# A nanobody at the strand edge of a response regulator

An asparagine sits where a loop of the target runs into a β-strand, between two helices, and offers its backbone to a hydrogen-bonding partner. The target is a response regulator from an Acidobacteriota bacterium, possibly a single domain of it, and the binder is a nanobody. All structures and effects on binding described here come from computational prediction, not from experiment.

Target sequence: MGLRPSGCLLGRRRGSSVMERPTVLLVEDNRLLRWCVSCALNSGGCSVLAPETVEEALRLMPGQKFNVLVTDCRLTDGHDGFEILARIREQYPQISSILISAESDPQLTMRAQQAGFNVIIEKPCPVAEIVGAVHALAGVTP

Starting nanobody: QVQLVESGGGLVQPGRSLRLSCAASGYTIKYLIMAWYRQAPGKQRELVASITSKGSANYADSVKGRFTISRDNGKNTVYLQMNSLKPEDTAVYYCNVPNGRYWGQGTQVTVSS

Folding the sequences together gives this model.
């Protein structure tokens, strides 16, 4: 069982987190990466929904609250992360967002900013970078 | 509480330079895209420059070659070096994250003879 929130207290405060757990929608089509990122986010104090498909994500969203979208830039079946953000903003206009991409060119960066992505993370990346970005965005979310 | 505080503006003659600073508190900017925007009287706020967490920068065509965005994550601060200023650069300058909802007071830049 090993739940020890230690030391810092109670509620254990994961260090600086004194607010409710950030709720993350993770849209990543690589099964192993999706699993690793989900585990790291859960261990880092987040609640994560990581559907296998975009259609599943959209079907499950009504009635849930999400603080942060984490999406791959390109997804199988021809979807892309920009399309996902646009669709999700119809229901969650205040959602903060992270784009994960294998591309690093300046046009992608400009497009991501214009679409309203708050963070771009270039692959390959440590999972800790994704977790840190989620927590930084949770600090600016209502 | 989350705050972004812009500073460094002023009244300058055309051709001169200014350096703007944006200090963030209440969160870390380390992972975030940060951007400078400006709003001239009667116009919509427009993007001037953006910079990723790893330092890749983009610029509006009207300022490319004259302005440089940079960041110092250790100081939780973003900068805009503005060289060769023109009267058309006159505006209130703001920093924010993309799609950010909360705006600071901004810092006024006025370029006039």
């Amino acid at each position: 069982m090993g739940l020890r929130p230690s030391g810092c207290l109670l509620g254990r405060r994961r260090g600086s987190s004194v607010m409710e757990r950030p709720t993350v929608l993770l849209v990543e089509d690589n099964r192993l990466l999706r699993w690793c990122v989900s585990c790291a986010l859960n261990s880092g104090g987040c609640s994560v929904l990581a559907p296998e498909t975009v259609e599943e994500a959209l079907r499950l969203m009504p009635g849930q609250k999400f603080n942060v979208l984490v999406t791959d830039c390109r997804l199988t079946d021809g979807h892309d992360g920009f399309e996902i953000l646009a669709r999700i903003r119809e229901q969650y206009p205040q959602i903060s967002s992270i784009l994960i991409s294998a591309e690093s060119d300046p046009q992608l960066t400009m497009r991501a900013q214009q679409a309203g992505f708050n963070v771009i993370i270039e692959k390959p990346c440590p999972v800790a970078e994704i977790v840190g970005a989620v927590h930084a965005l949770a600090g600016v979310t209502p | 509480q989350v705050q972004l505080v812009e500073s460094g503006g002023g009244l300058v003659q055309p051709g001169r330079s200014l350096r703007l600073s944006c200090a963030a508190s209440g969160y870390t900017i380390k992972y975030l895209i940060m951007a400078w925007y400006r709003q001239a009287p009667g116009k919509q706020r427009e993007l001037v420059a953006s910079i990723t967490s790893k330092g890749s920068a983009n610029y509006a065509d009207s300022v490319k070659g004259r302005f440089t965005i940079s960041r110092d994550n250790g100081k939780n601060t973003v900068y805009l070096q503005m060289n060769s200023l023109k009267p058309e650069d006159t505006a209130v300058y703001y920093c924010n994250v993309p799609n950010g909802r909360y705006w600071g007071q901004g810092t006024q830049v006025t370029v006039s003879s």

Numbering is sequential along each chain, with no antibody scheme applied. The asparagine is target Asn118, and binder Ile33 in CDR1 pairs with it backbone to backbone. Nearby, binder Tyr31 and Leu32 rest on the target's last helix, CDR2 meets the helix bearing target Gln113, and CDR3 covers the loop around target Gly116. Each trial modifies the best design so far, the incumbent, and is compared with it.

## Trial 1: Y31N

Y31N, in CDR1, is predicted to be damaging. Binder Tyr31 lies against target Glu129, Gly132 and Ala133, whereas the asparagine variant cannot be placed reliably. Glycine and alanine leave a flat patch on a helix, which an aromatic ring probably covers better than a short amide.

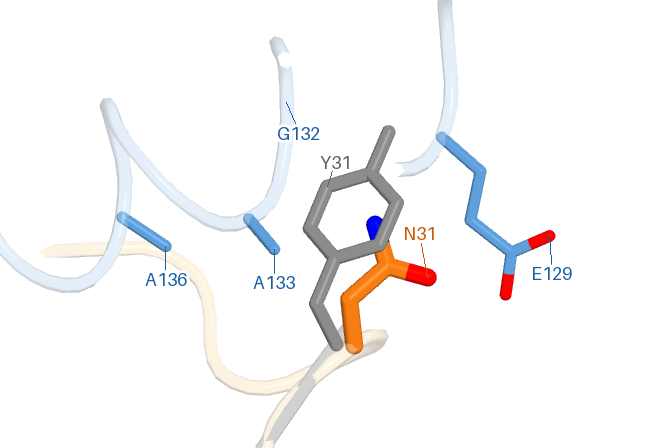
Y31N, overlaid on the earlier pose, beside target Glu129, Gly132 and Ala133, with the old side chain gray, the new one orange and target residues blue. These views use one predicted model apiece and draw its polar contacts as dashes; the text counts only contacts that most of the models share.

## Trial 2: N58L

With N58L, in CDR2, computed binding goes up sharply, and the variant becomes the incumbent. Asn58 touches target Thr109 and Met110; the leucine meets Met110 and Gln113. A nonpolar side chain plausibly suits the methionine better. The binder also shifts, bringing its Thr52 against target Gln113 while its Tyr37 and Pro98 lose hold of that residue.

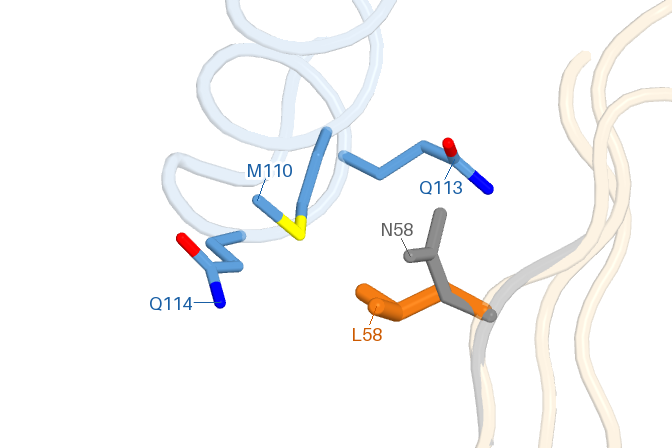
N58L near target Met110 and Gln113, with the old binder overlaid on the new pose.

## Trial 3: S56R/L58N/P98N

S56R/L58N/P98N is predicted to impair binding severely. In a shifted pose, binder Arg56 reaches target Pro106, and Asn98 in CDR3 hydrogen-bonds to the backbone of target Gln113 and Phe117. Binder positions 52 and 58 lose contact with Gln113. Undoing the leucine is a likely cost, though the substitutions cannot be separated here.

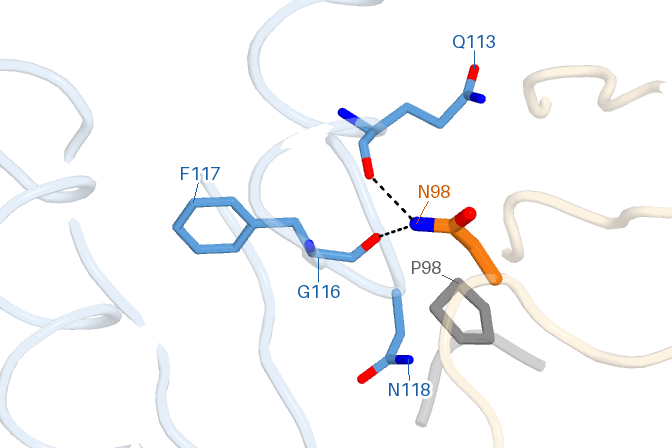
P98N beside target Gln113, Gly116, Phe117 and Asn118.

## Trial 4: S56R

S56R alone makes computed binding go down. This CDR2 position keeps its backbone hydrogen bond to target Gln113, and the arginine adds packing against target Pro106 and Thr109. The contacts do not explain the loss, although the new charge finds no acidic partner in this pose.

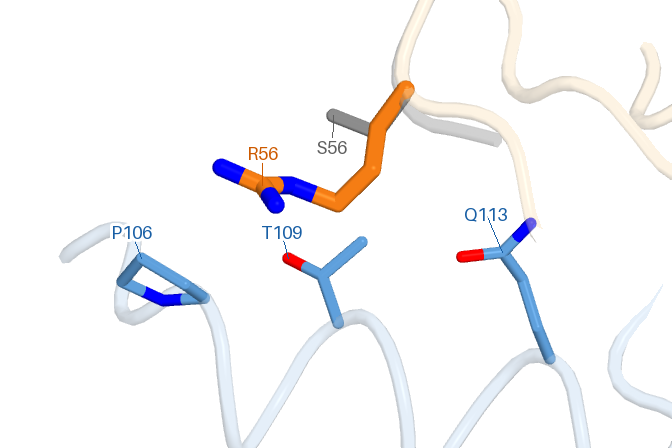
S56R with target Pro106, Thr109 and Gln113.

## Trial 5: Y27K/Y31A/P98W

Y27K/Y31A/P98W is predicted to be highly damaging. No dependable pose emerges. CDR1 gives up the rings that lay on target Val140 and the Gly132 patch, while a bulky tryptophan replaces the proline beside target Gly116. Any of these could be responsible.

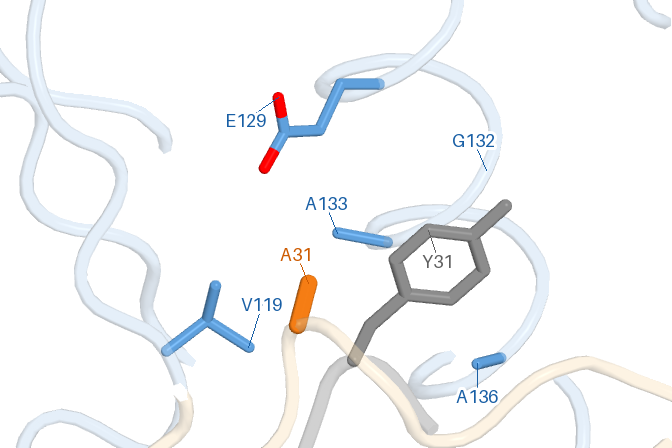
Y31A, with target Glu129, Gly132, Ala133 and Ala136.

## Trial 6: Y27W/Y31F/I33P

Computed binding falls steeply with Y27W/Y31F/I33P. Binder Phe31 still covers the tyrosine's patch, but Trp27 only grazes target Ala136, and Pro33 loses the backbone pairing with target Asn118. The pose moves, and CDR2 loses contacts with target Gln113. Proline has no backbone NH to donate, making it a natural suspect, though it is not tested alone.

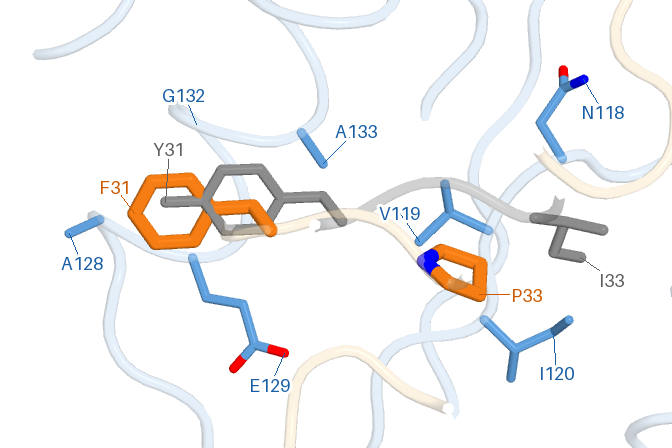
Y31F and I33P along target Asn118 to Ile120 and Ala128, Glu129, Gly132 and Ala133.

## Trial 7: K54H

K54H, in CDR2, is predicted to impair binding. Neither lysine nor histidine holds a persistent contact with the target, so the contacts leave this result unexplained.

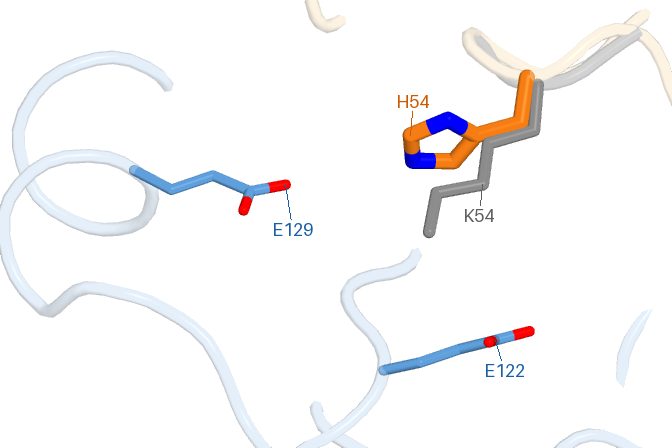
K54H, with target Glu122 and Glu129.

## Trial 8: Y31L/A57H/P98L

Y31L/A57H/P98L brings a large drop in computed binding. In an altered pose, binder Leu31 retains target Glu129 but leaves Gly132 and Ala133 uncovered. His57 has no lasting partner, and Leu98 moves from target Gly116 to Gln113. The uncovered patch fits a preference for a ring at position 31, without proving it.

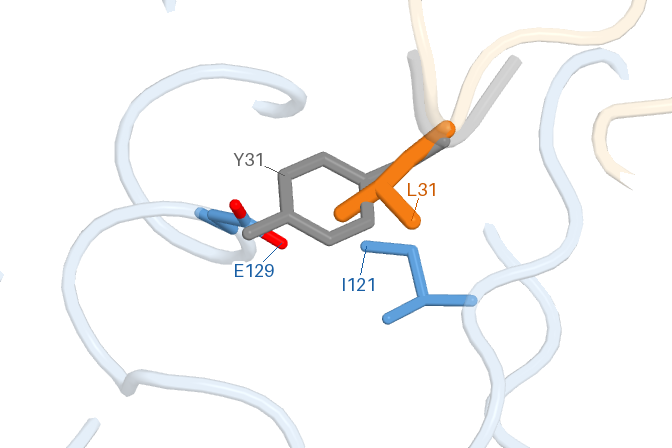
Y31L near target Ile121 and Glu129, with the old binder overlaid on the new pose.

## Trial 9: I51K/L58I/V97T

I51K/L58I/V97T is predicted to be very damaging. Binder Ile58 keeps the leucine's partners, and position 51 still only brushes target Gln113. The visible loss is in CDR3, where Thr97 gives up the valine's contact with target Val140. A hydroxyl may suit that nonpolar neighbour poorly, but the other substitutions may contribute.

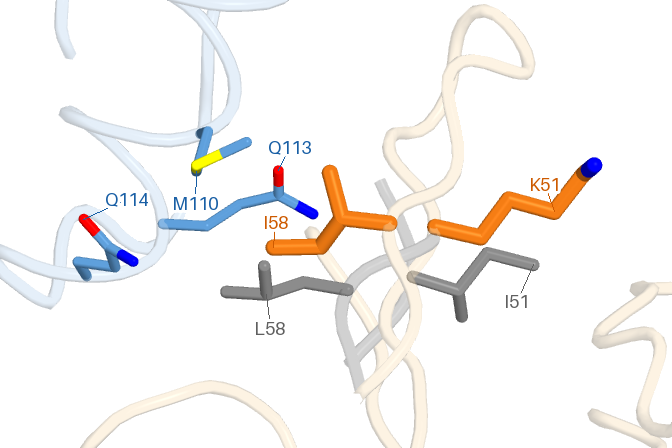
L58I and I51K, with target Met110, Gln113 and Gln114.

## Trial 10: P98H

P98H on its own is predicted to impair binding greatly. The histidine leaves target Gly116 and lies against Thr109, Asn118 and Ile120. As the binder shifts, positions 33 and 98 both lose their backbone hydrogen bonds to target Asn118, and binder Ser50 loses its bond to target Gln113. The ring seems too bulky for the original arrangement.

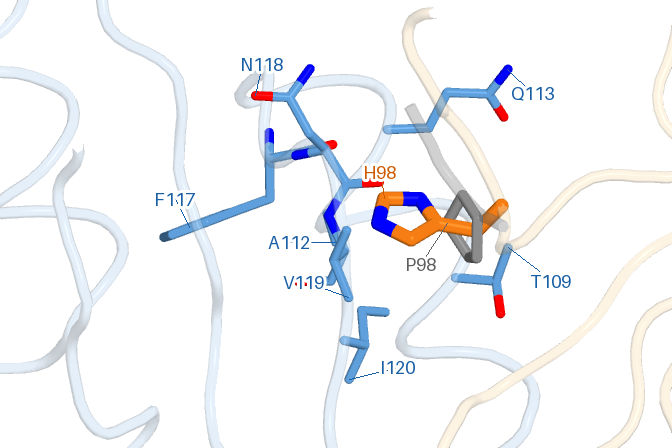
P98H among target Thr109, Gln113, Asn118 and Ile120, with the old binder overlaid on the new pose.

## Trial 11: Y27N/K54H

Y27N/K54H is predicted to be advantageous and becomes the incumbent. Binder Tyr27 rested on target Val140; Asn27 instead hydrogen-bonds to the backbone of target Ala136, and binder Val2 gains a backbone pairing with target Gly139. His54 still has no stable contact. Since K54H alone was unfavorable, the gain probably comes from the asparagine, whose small amide suits exposed backbone near a helix end.

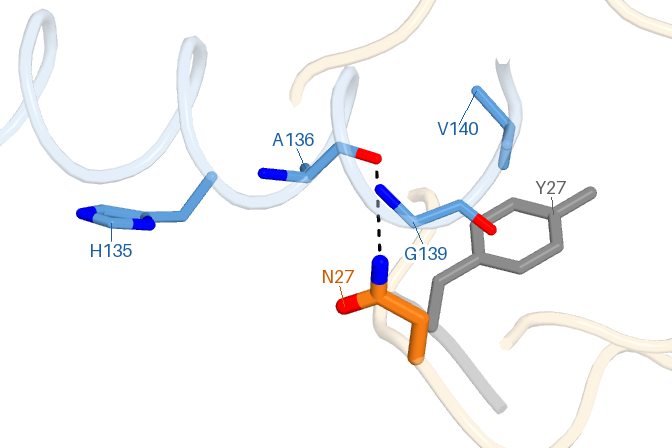
Y27N beside target His135, Ala136, Gly139 and Val140.

## Trial 12: G100S/R101S

Under G100S/R101S, both in CDR3, computed binding goes down. Binder Arg101 lies along target Gln94 and Pro142, which a serine scarcely reaches. Ser100 finds no steady partner, and a new bond from binder Asn99 to the backbone of target Pro93 evidently does not compensate. Losing the long side chain is a plausible cause.

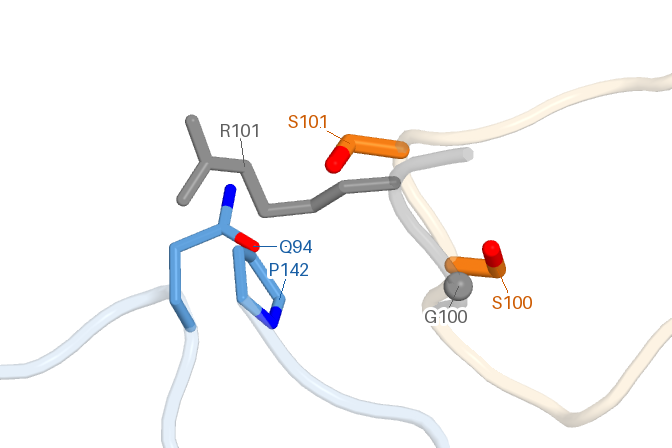
R101S and G100S, with target Gln94 and Pro142.

## Trial 13: S56R/P98V

S56R/P98V is predicted to be damaging. Binder Arg56 now forms a salt bridge with target Glu122 and bonds to the backbone of Ser104, while Val98 meets target Gln113 and keeps the backbone bond to Asn118. However, the pose shifts, and binder Val2 and Asn27 lose their newly gained hydrogen bonds. Gains at one edge appear to be paid for at the other.

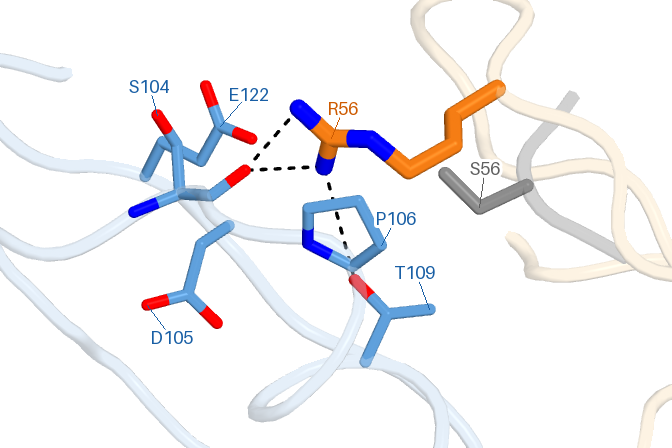
S56R with target Ser104, Asp105, Pro106 and Glu122.

## Trial 14: L32F/S53R

L32F/S53R is predicted to impair binding. Binder Phe32 keeps target Ala136 and Leu137 but exchanges Val140 for Val119. Arg53 in CDR2, replacing a serine that skims target Ile120, forms a salt bridge with target Glu129. The contacts give no clear reason for the decline; an exposed salt bridge may simply be worth little.

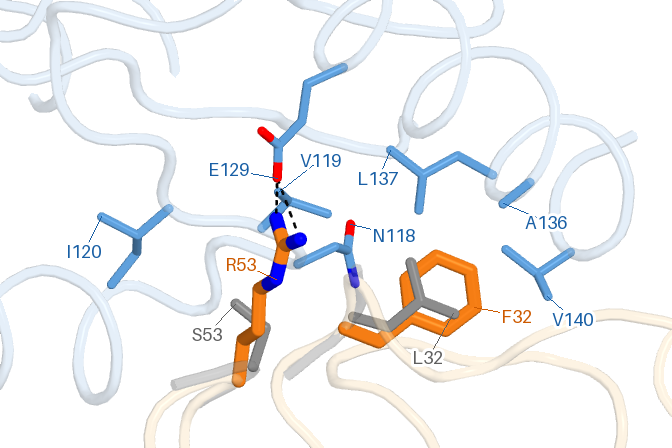
L32F and S53R, with target Val119, Glu129, Ala136, Leu137 and Val140.

## Trial 15: S56R/P98V/G100S

S56R/P98V/G100S is predicted to improve binding, and all three substitutions pass into the incumbent. Binder Arg56 again pairs with target Glu122 and bonds to Ser104, and Val98 again lies on target Gln113. This time the pose holds, binder Val2 and Asn27 keep their bonds, and His54 reaches the backbone of target Glu122.

Only G100S distinguishes this variant from that of trial 13, so it makes the difference in this combination. Ser100 makes only glancing contact with target Asn118, which suggests an indirect effect, perhaps a stiffer CDR3 once the glycine is gone.

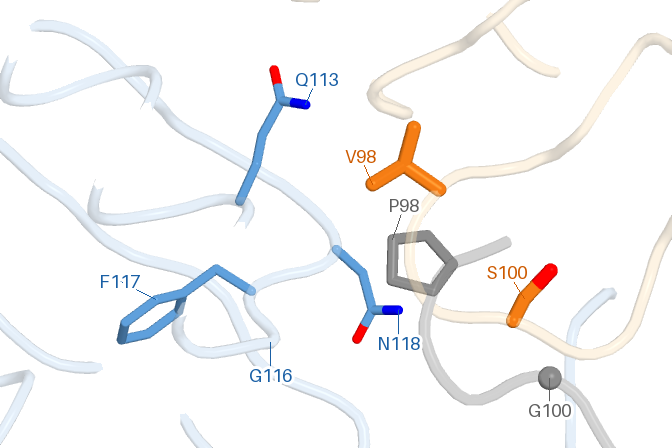
P98V and G100S beside target Gln113, Gly116, Phe117 and Asn118.

## Trial 16: I33V

I33V sends computed binding far down. The valine keeps the backbone pairing with target Asn118 and the packing against Gln113, Asn118, Val119 and Ile120. The contacts therefore do not account for the loss, though a side chain one carbon smaller may fill this central space less well.

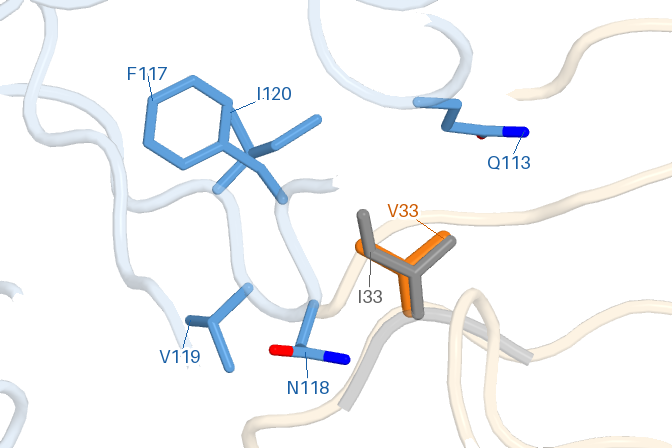
I33V against target Gln113, Asn118, Val119 and Ile120.

## Trial 17: I33V/R56Y

I33V/R56Y is predicted to be severely damaging. The variant has no trustworthy pose. Tyrosine cannot reproduce the salt bridge from binder Arg56 to target Glu122, but I33V is already costly alone, so the tyrosine's share is uncertain.

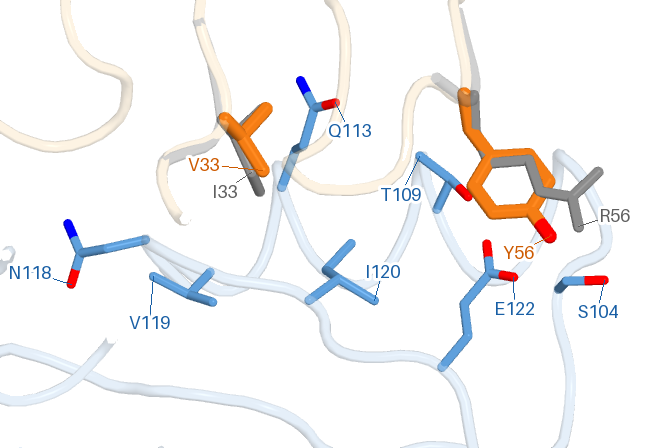
I33V and R56Y, overlaid on the earlier pose, with target Ser104, Asn118, Ile120 and Glu122.

## The resulting design

The best design is that of trial 15, carrying Y27N/K54H/S56R/N58L/P98V/G100S. It is predicted to bind far better than the starting nanobody, with a confidently modelled interface.

Final nanobody: QVQLVESGGGLVQPGRSLRLSCAASGNTIKYLIMAWYRQAPGKQRELVASITSHGRALYADSVKGRFTISRDNGKNTVYLQMNSLKPEDTAVYYCNVVNSRYWGQGTQVTVSS

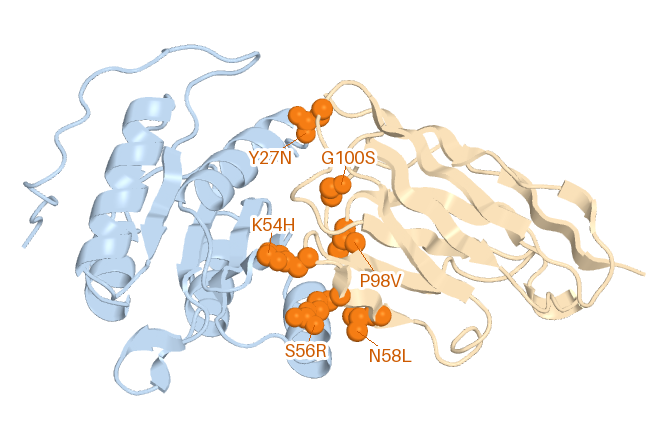
The final complex, with the target pale blue, the binder pale orange and the side chains that differ from the start as orange spheres.

## What this target asks of a binder

At the centre, the predictions favor backbone hydrogen bonds to target Asn118 from binder positions 33, 98 and 99, with isoleucine at 33 and a compact residue at 98. On one flank they favor leucine at 58 against target Met110. On the other they favor tyrosine at 31 over target Gly132 and Ala133, with Leu32 and Val97 retained against target Leu137 and Val140.

Toward the rim, the predictions favor asparagine at binder position 27 for the backbone of target Ala136, and a long side chain at 101 beside target Pro142. Arginine at 56, paired with target Glu122, is favored only in the company of Val98 and Ser100.

They disfavor shrinking position 33, removing the ring at 31, placing a bulky ring at 98, and adding salt bridges at the expense of existing backbone bonds.